# Swapping residues in a minibinder for ADP-ribosylation factor-like protein 11

The target is ADP-ribosylation factor-like protein 11 from Protostomia.

Target sequence: MGSTFSKRLQSLIESLPFFQTLHITMVGLDSAGKTTALYRLKFGQYINTLPTIGFNCEKIKFDFRKSKKLHYFQGVSFTIWDIGGQDKLRPLWIPYTRCTDGIIFMVDSVDDDRFEEARIELMRTLKFPQNAQVPVLIFANKHDLPNSKTPDEITQALGLNDLNGKHLWHIQSCCSITGDDLEDGLEHLYEMILERRRMQKLQPNNQFHHLSNHNHSNHHGKRKR

Starting binder sequence: SEAERRARRSDRLDERLAPGLGELMRRIGDNERVDPAELDALRALHDRYLAAYLAVERDERRR

Co-folded model of the target and the binder:
């Protein structure tokens, strides 16, 4: 009974469609490509979008079980809230992050004239107490265009290294129109959400343990050069 | 800090607009399907919150 029954039960559980619902808030300046990315992820194709006056919300399901980066997981359902990025709408980013598991910040990699504006709005959003330790995925969008800035240049311009020890973060080059590297970015976000939850369960009052603590951290330092 | 002031302003407004954006947003997100009627209700709260937030911000600048 024990081994045979347990194997059957475990096999049945593994065959069931199971997914974990994660709430994601996507913010960023107007024209950064947030809504285009949302609909690319949802519908698998480019949809020409109008400026987002309020918000859009879509549920997008992924199965990362085949990824060698994630050893223990079920399917995941992201509920992604795409919040309007025009100046008048940015006060609403705050209440929309109140129950979020992760934040996506979309950046136009070509529009370096607005990197300081983006830095200010990103840091303003992350400084709210309800967003403490919330994982952050930065999409460096429009990477396919000429004169796009590299992830390293955007990391410096947005001051992302100031988040170390405060937020798990990852920057991902992408293209909302073609869908390139969007799913890779979401996989990293999912990993960061799971890591934060693991850290909270083991040590609820602790600071971040080294998510970037790679036994071979020299690799990370070499890339900064 | 400015971030703390903005958070307290937002909390105060959220109490006035019960059940609040966050609660309705969580309910909508947890459902298997997105209910258009609940989205419309959230959009109405979105508009009221924005209008109230801008009014409070304007009054703070006058002082």
């Amino acid at each position: 009974m024990g081994s045979t029954f347990s194997k059957r039960l475990q096999s049945l559980i593994e065959s069931l469609p199971f997914f974990q619902t994660l709430h994601i808030t996507m913010v960023g300046l107007d024209s950064a490509g947030k809504t285009t990315a949302l609909y690319r992820l949802k519908f698998g194709q480019y949809i020409n979008t109008l400026p987002t006056i309020g918000f859009n919300c879509e549920k997008i399901k992924f199965d990362f079980r085949k990824s060698k980066k994630l050893h223990y997981f079920q399917g995941v359902s992201f509920t992604i809230w795409d919040i309007g990025g025009q100046d008048k709408l940015r006060p609403l980013w705050i209440p929309y992050t109140r129950c979020t598991d992760g934040i996506i910040f979309m950046v136009d990699s070509v529009d370096d004239d607005r990197f300081e504006e983006a830095r200010i709005e990103l840091m303003r959003t992350l400084k709210f107490p309800q967003n403490a330790q919330v994982p952050v995925l930065i999409f460096a969008n429009k990477h396919d265009l000429p004169n796009s800035k590299t992830p390293d240049e955007i990391t410096q311009a947005l001051g992302l290294n100031d988040l170390n020890g405060k937020h798990l973060w990852h920057i991902q080059s992408c293209c909302s129109i073609t869908g390139d590297d969007l799913e890779d970015g979401l996989e990293h976000l999912y990993e960061m959400i799971l890591e934060r939850r693991r850290m909270q369960k083991l040590q609820p009052n602790n600071q971040f343990h080294h998510l970037s603590n790679h036994n071979h951290s020299n690799h990370h330092g070499k890339r900064k050069r | 800090s400015e971030a703390e002031r903005r958070a307290r302003r937002s909390d105060r407004l959220d109490e006035r607009l019960a059940p609040g954006l966050g609660e309705l947003m969580r309910r909508i997100g947890d459902n298997e399907r997105v209910d258009p009627a609940e989205l419309d209700a959230l959009r109405a709260l979105h508009d009221r919150y924005l209008a109230a937030y801008l009014a409070v911000e304007r009054d703070e600048r006058r002082r």

All structures and effects on binding here are computed predictions, not measurements.

## R43K and Y49N

In the binder's third helix, R43 rests against target F55, and Y49 against target L92 and P95. Could R43K with Y49N weaken the interaction?

Yes, it is predicted to weaken it, so the starting design remains the parent sequence, the best so far. The variant has no reliable modelled position on the target. Asparagine may be too small and polar to replace the tyrosine ring, though R43K could also contribute.

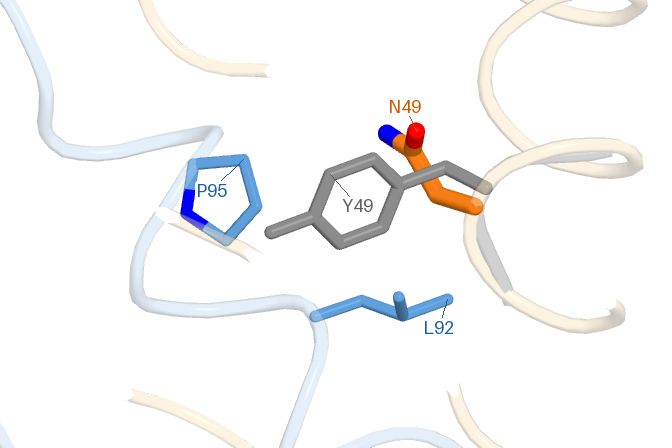
Y49N near target L92 and P95, with the old side chain gray, the new one orange and target residues blue. Here and below, any dashes link polar atoms that lie close in one sampled model; only those that persist from model to model count as bonds in the text.

## V34A

Binder V34 lies in a loop and touches target K59. Does V34A send binding up, send it down or leave it flat?

The prediction is roughly flat, and the swap is not kept. Alanine makes no steady contact, and binder L39 loses touch with target F55 and W81. These contacts appear dispensable in this setting.

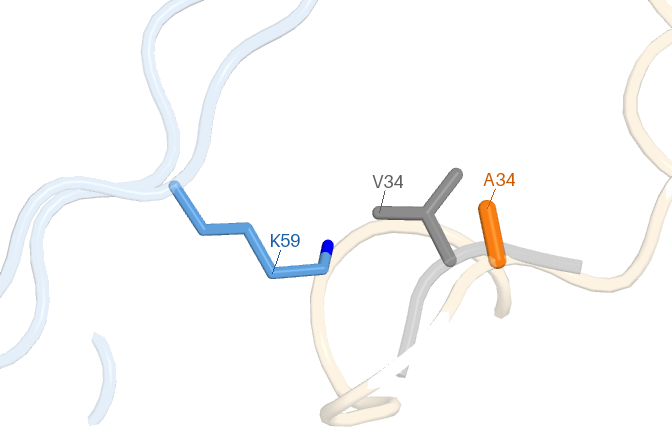
V34A beside target K59.

## M25L and I28A

In the binder's second helix, M25 meets target W81 and Y96, while I28 also leans on W81. Suppose M25L and I28A were present. Would this be a poorer binder?

Yes, a much poorer one by prediction, and the pair is dropped. No dependable bound structure emerges. Both swaps shorten a side chain's reach, plausibly leaving the broad W81 ring poorly covered, but their effects cannot be separated.

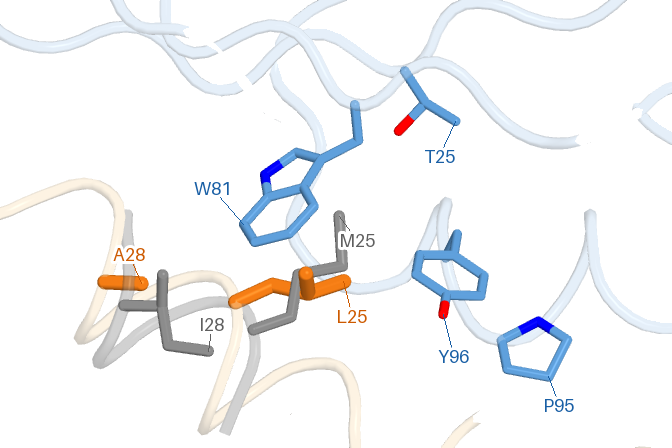
M25L and I28A among target T25, W81, P95 and Y96.

## M25R and R26L

Next to binder M25, which contacts target W81 and Y96, R26 lies against target H23. Is the M25R and R26L variant better than the parent sequence, worse or the same?

It is predicted to be better and becomes the parent sequence. R25 keeps both aromatic contacts and adds hydrogen bonds to the backbone of target Y96 and R98. L26 touches target H23 and C99, and binder L21 gains contact with Y96. Arginine probably suits position 25 because its long stem can lie along rings while its tip donates hydrogen bonds. This step does not isolate either swap.

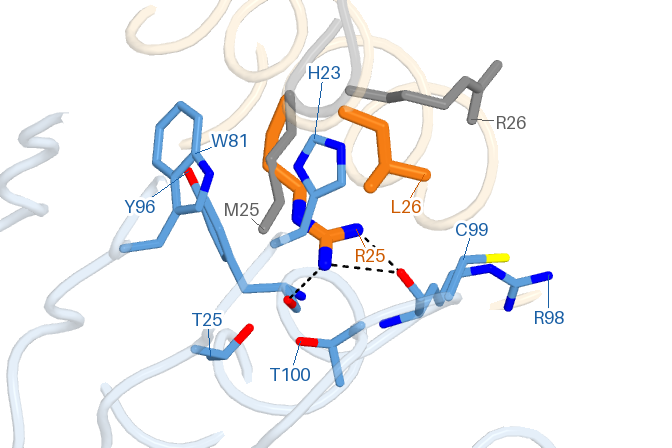
M25R and R26L with target H23, W81, Y96, R98 and C99.

## H46D

Binder H46, in the third helix, touches target G54, F55, L92 and Y96, and hydrogen bonds to Y96. Could H46D weaken the interaction?

That is unlikely: it is expected to strengthen it, and D46 joins the parent sequence. Aspartate keeps the hydrogen bond and every contact except G54. Binder A3 now reaches target K127 and F128, and binder L39 reaches target C57. A compact carboxylate may be a better partner for the tyrosine hydroxyl, although the contacts alone do not establish this.

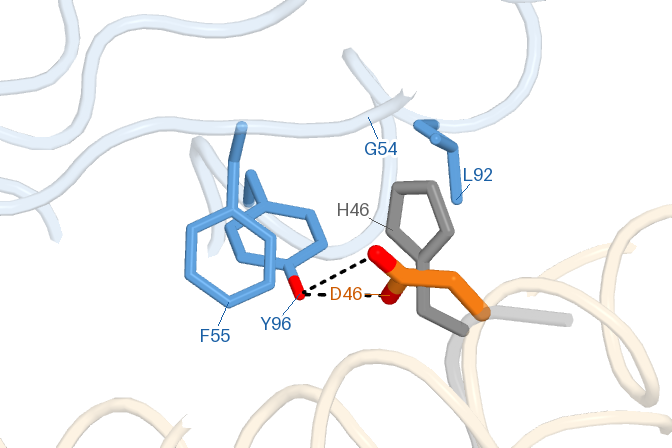
H46D with target G54, F55, L92 and Y96.

## P19V

Binder P19, in the second helix, has no steady target contact. With P19V, is binding up, down or flat?

Computed binding is about flat, so the parent sequence stands. Valine touches target R98, while binder A3 loses its contacts and binder R6 moves away from the similarly charged target R124. The small gains and losses may cancel.

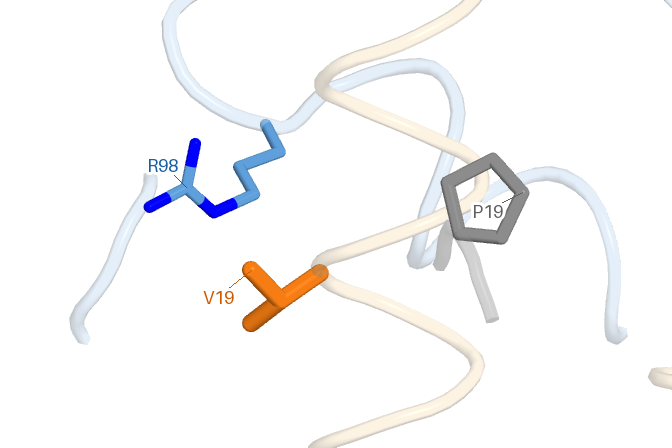
P19V near target R98, with the old binder overlaid on the new pose.

## L26I and L39G

Binder L26 contacts target H23 and C99, and L39 in the third helix covers target F55, C57 and W81. Would L26I with L39G make a poorer binder?

Yes, the prediction is far poorer, and neither swap stays. The variant cannot be placed with confidence. Glycine removes a hydrophobic side chain and tends to destabilize helices, making L39G a plausible cause, but isoleucine's different branching may also matter.

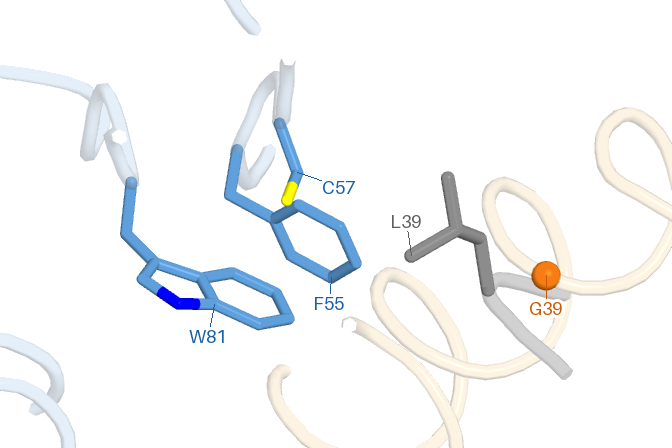
L39G near target F55, C57 and W81, with the variant overlaid on the earlier pose.

## G29H and N31D

Binder G29, in the second helix, makes backbone hydrogen bonds to target K59 and T79, and loop residue N31 makes one to K59. Is the G29H and N31D variant better, worse or the same?

It is predicted to be worse and is set aside. Both positions still bond to K59, H29 bonds to target H23 and T79, and binder D11 gains a salt bridge with target R98. However, binder D30 loses its bond to H23, and binder V34 parts from target C57 and K59. Histidine may crowd a close approach to the target's strands, though the added charge of D31 could share the blame.

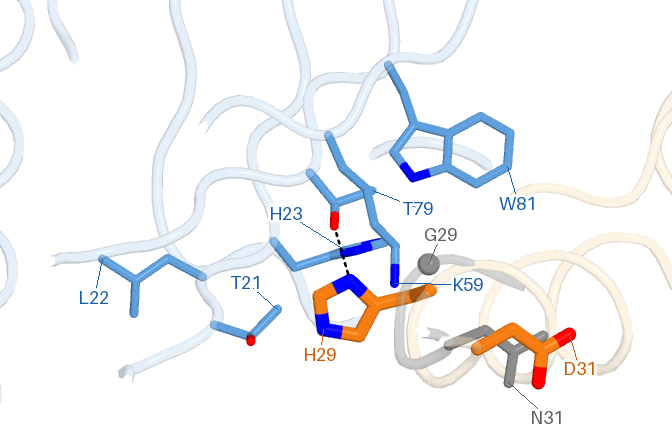
G29H and N31D facing target H23, K59, T79 and W81.

## G22A

Binder G22, in the second helix, only grazes target P95 and R98. Could G22A weaken the interaction?

Yes, it is predicted to weaken it greatly, and glycine stays. No trustworthy bound arrangement is found. An extra methyl group might crowd the target in this parent sequence, but such light contacts hardly explain so large a loss.

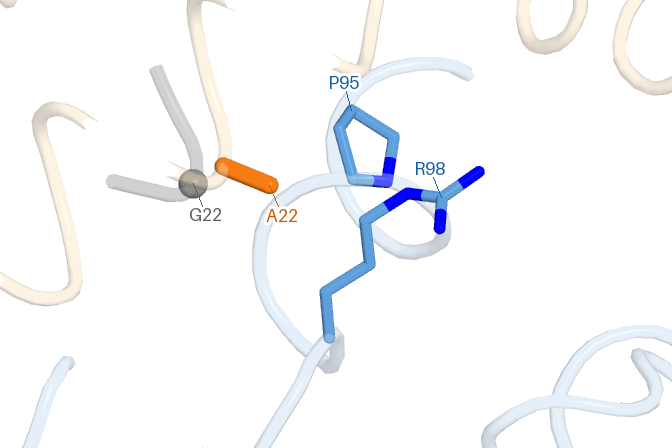
G22A near target P95 and R98.

## P19V and V34A

Binder P19 still lacks a steady contact, while V34 touches target C57 and K59. Do P19V and V34A together move binding up, move it down or leave it flat?

Predicted binding goes up, and both enter the parent sequence. V19 just brushes target R98, and A34 has no steady partner. Binder A3 leaves target K127 and F128, and binder R6 leaves target R124. Each swap alone changed little, V34A in an earlier parent sequence. Relief of charge repulsion is not a sufficient explanation, since P19V alone also brought it, and the contacts leave the gain unexplained.

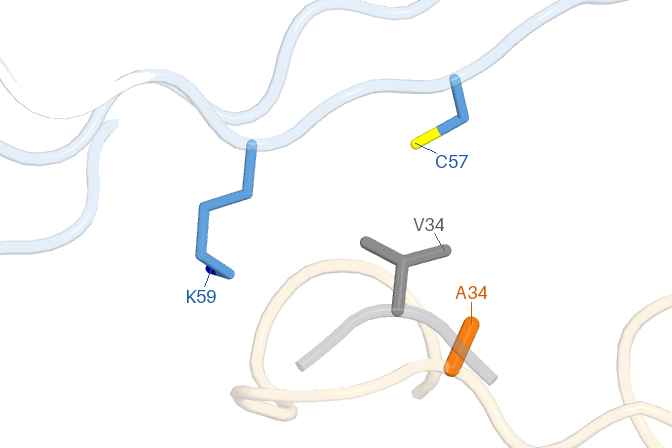
V34A beside target C57 and K59.

## G29A and L42F

Binder G29 bonds through its backbone to target K59 and T79, and L42 in the third helix nestles against target F55, W81 and Y96. Suppose G29A and L42F were present. Would binding be poorer?

Yes, it is expected to be far poorer, and the parent sequence is unchanged. The complex has no convincing modelled arrangement. Both swaps add bulk where space may be tight. Both variants with a side chain at position 29 fare worse, but each also carries a second swap.

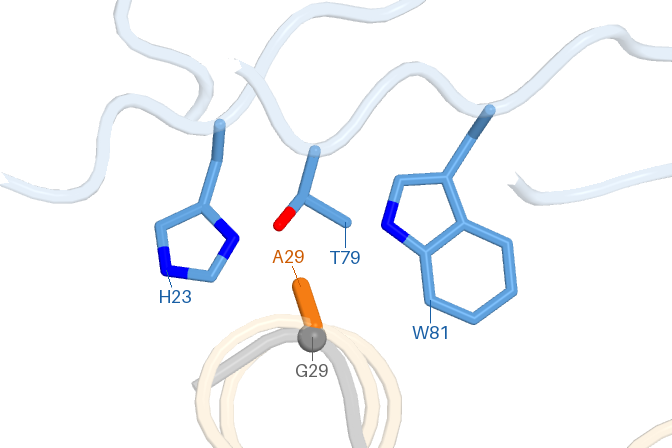
G29A near target H23, T79 and W81, with the variant overlaid on the earlier pose.

## A18E and L21Y

In the binder's second helix, A18 lightly touches target P95 and R98, and L21 sits against target P95 and Y96. Is the A18E and L21Y variant better, worse or the same?

It is computed to be much worse and is discarded. E18 only skims R98, forming no salt bridge. Y21 keeps leucine's partners, and binder N31 gains a backbone hydrogen bond to target K59. These contacts do not account for the drop, though a bulky ring or an unpaired charge might.

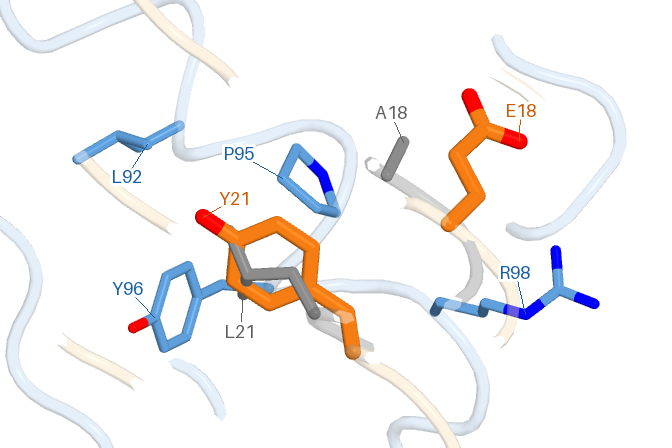
A18E and L21Y with target L92, P95, Y96 and R98.

## L26N

Binder L26 lies against target H23 and C99. Could L26N weaken the interaction?

Yes, a weaker interaction is predicted, so leucine stays. Asparagine still touches H23 and hydrogen bonds to the C99 backbone, and binder E15 gains a salt bridge with target R98. Meanwhile, binder R25 and Y49 lose their bonds to the backbone of target R98 and P91, respectively. This single swap suggests that leucine's nonpolar fit is worth more here than a new hydrogen bond.

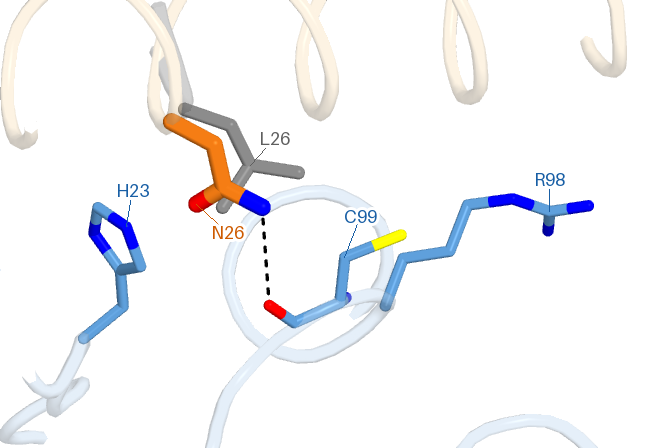
L26N with target H23, R98 and C99.

## R43Y and D46V

Binder R43 rests on target F55 and hydrogen bonds to its backbone. D46 touches target L92 and Y96 and bonds to Y96. With R43Y and D46V, is binding up, down or flat?

The prediction is sharply down, and both swaps are left behind. The binder finds no well-defined placement. Valine cannot hydrogen bond through its side chain, and tyrosine is unlikely to reproduce arginine's bond, so either change could be responsible.

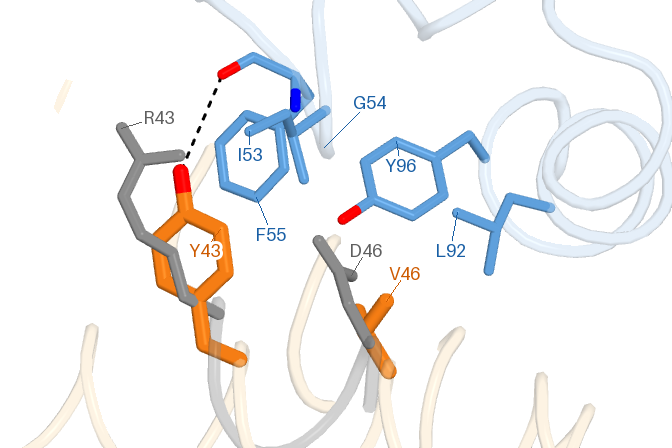
R43Y and D46V near target G54, F55, L92 and Y96.

## G22A alongside V19 and A34

Binder G22 still sits at the edge of target P95 and R98, but the parent sequence now includes V19 and A34. Would G22A make this a poorer binder?

No, it is predicted to be about as good as before, and the swap is not adopted. Alanine settles against R98, and binder N31 gains a backbone bond to target K59. Since the same swap was very costly earlier, room for a methyl group may depend on the surrounding sequence.

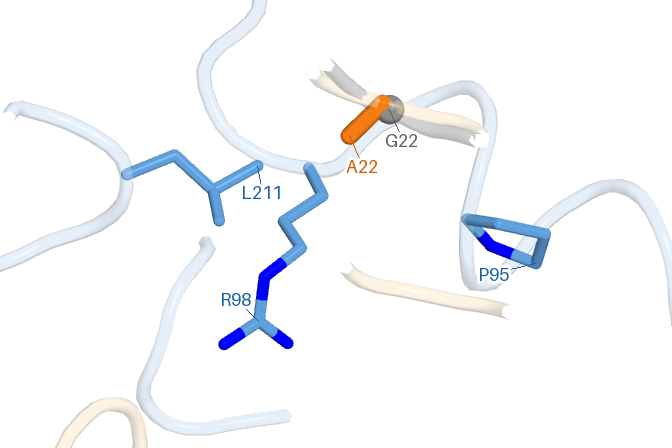
G22A near target P95 and R98, with the old binder overlaid on the new pose.

## What the target wants

The best design carries P19V, M25R, R26L, V34A and H46D. It has a confidently modelled interface and is predicted to bind far better than the start.

Final binder sequence: SEAERRARRSDRLDERLAVGLGELRLRIGDNERADPAELDALRALDDRYLAAYLAVERDERRR

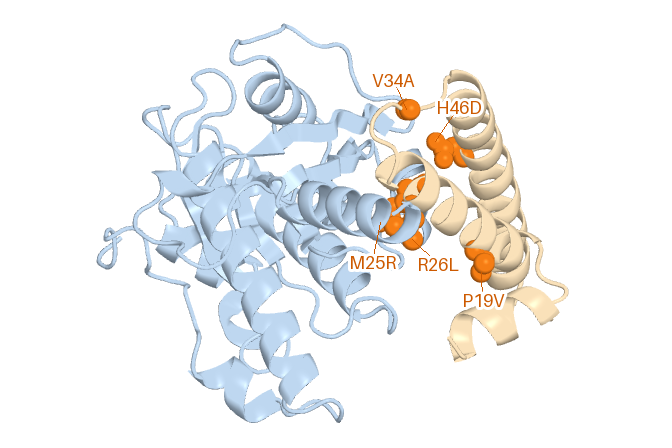
The final complex, with the target pale blue, the binder pale orange and side chains that differ from the start as orange spheres.

The predictions favor hydrophobic cover for target F55, W81 and Y96, supplied by binder L21, I28, L39 and L42. Binder Y49, L50 and Y53 extend that cover over target P91, L92 and P95. At binder position 26, leucine is preferred to asparagine beside target H23 and C99.

The favored polar groups have specific partners. Binder R25 lies along target W81 and Y96 and bonds to T25 and the backbone of Y96 and R98. Binder D46 bonds to target Y96, and binder R43 to the F55 backbone. Glycine at binder position 29 allows a close backbone approach to target K59 and T79, while neighboring D30 and E32 pair with target H23 and K61.

The predictions argue against shrinking binder positions 28, 39 and 49, enlarging 21, 29 and 42, or removing the hydrogen bonds at 43 and 46, although all of that evidence comes from paired swaps. V19 and A34 are favored together, and glycine is the safer choice at position 22.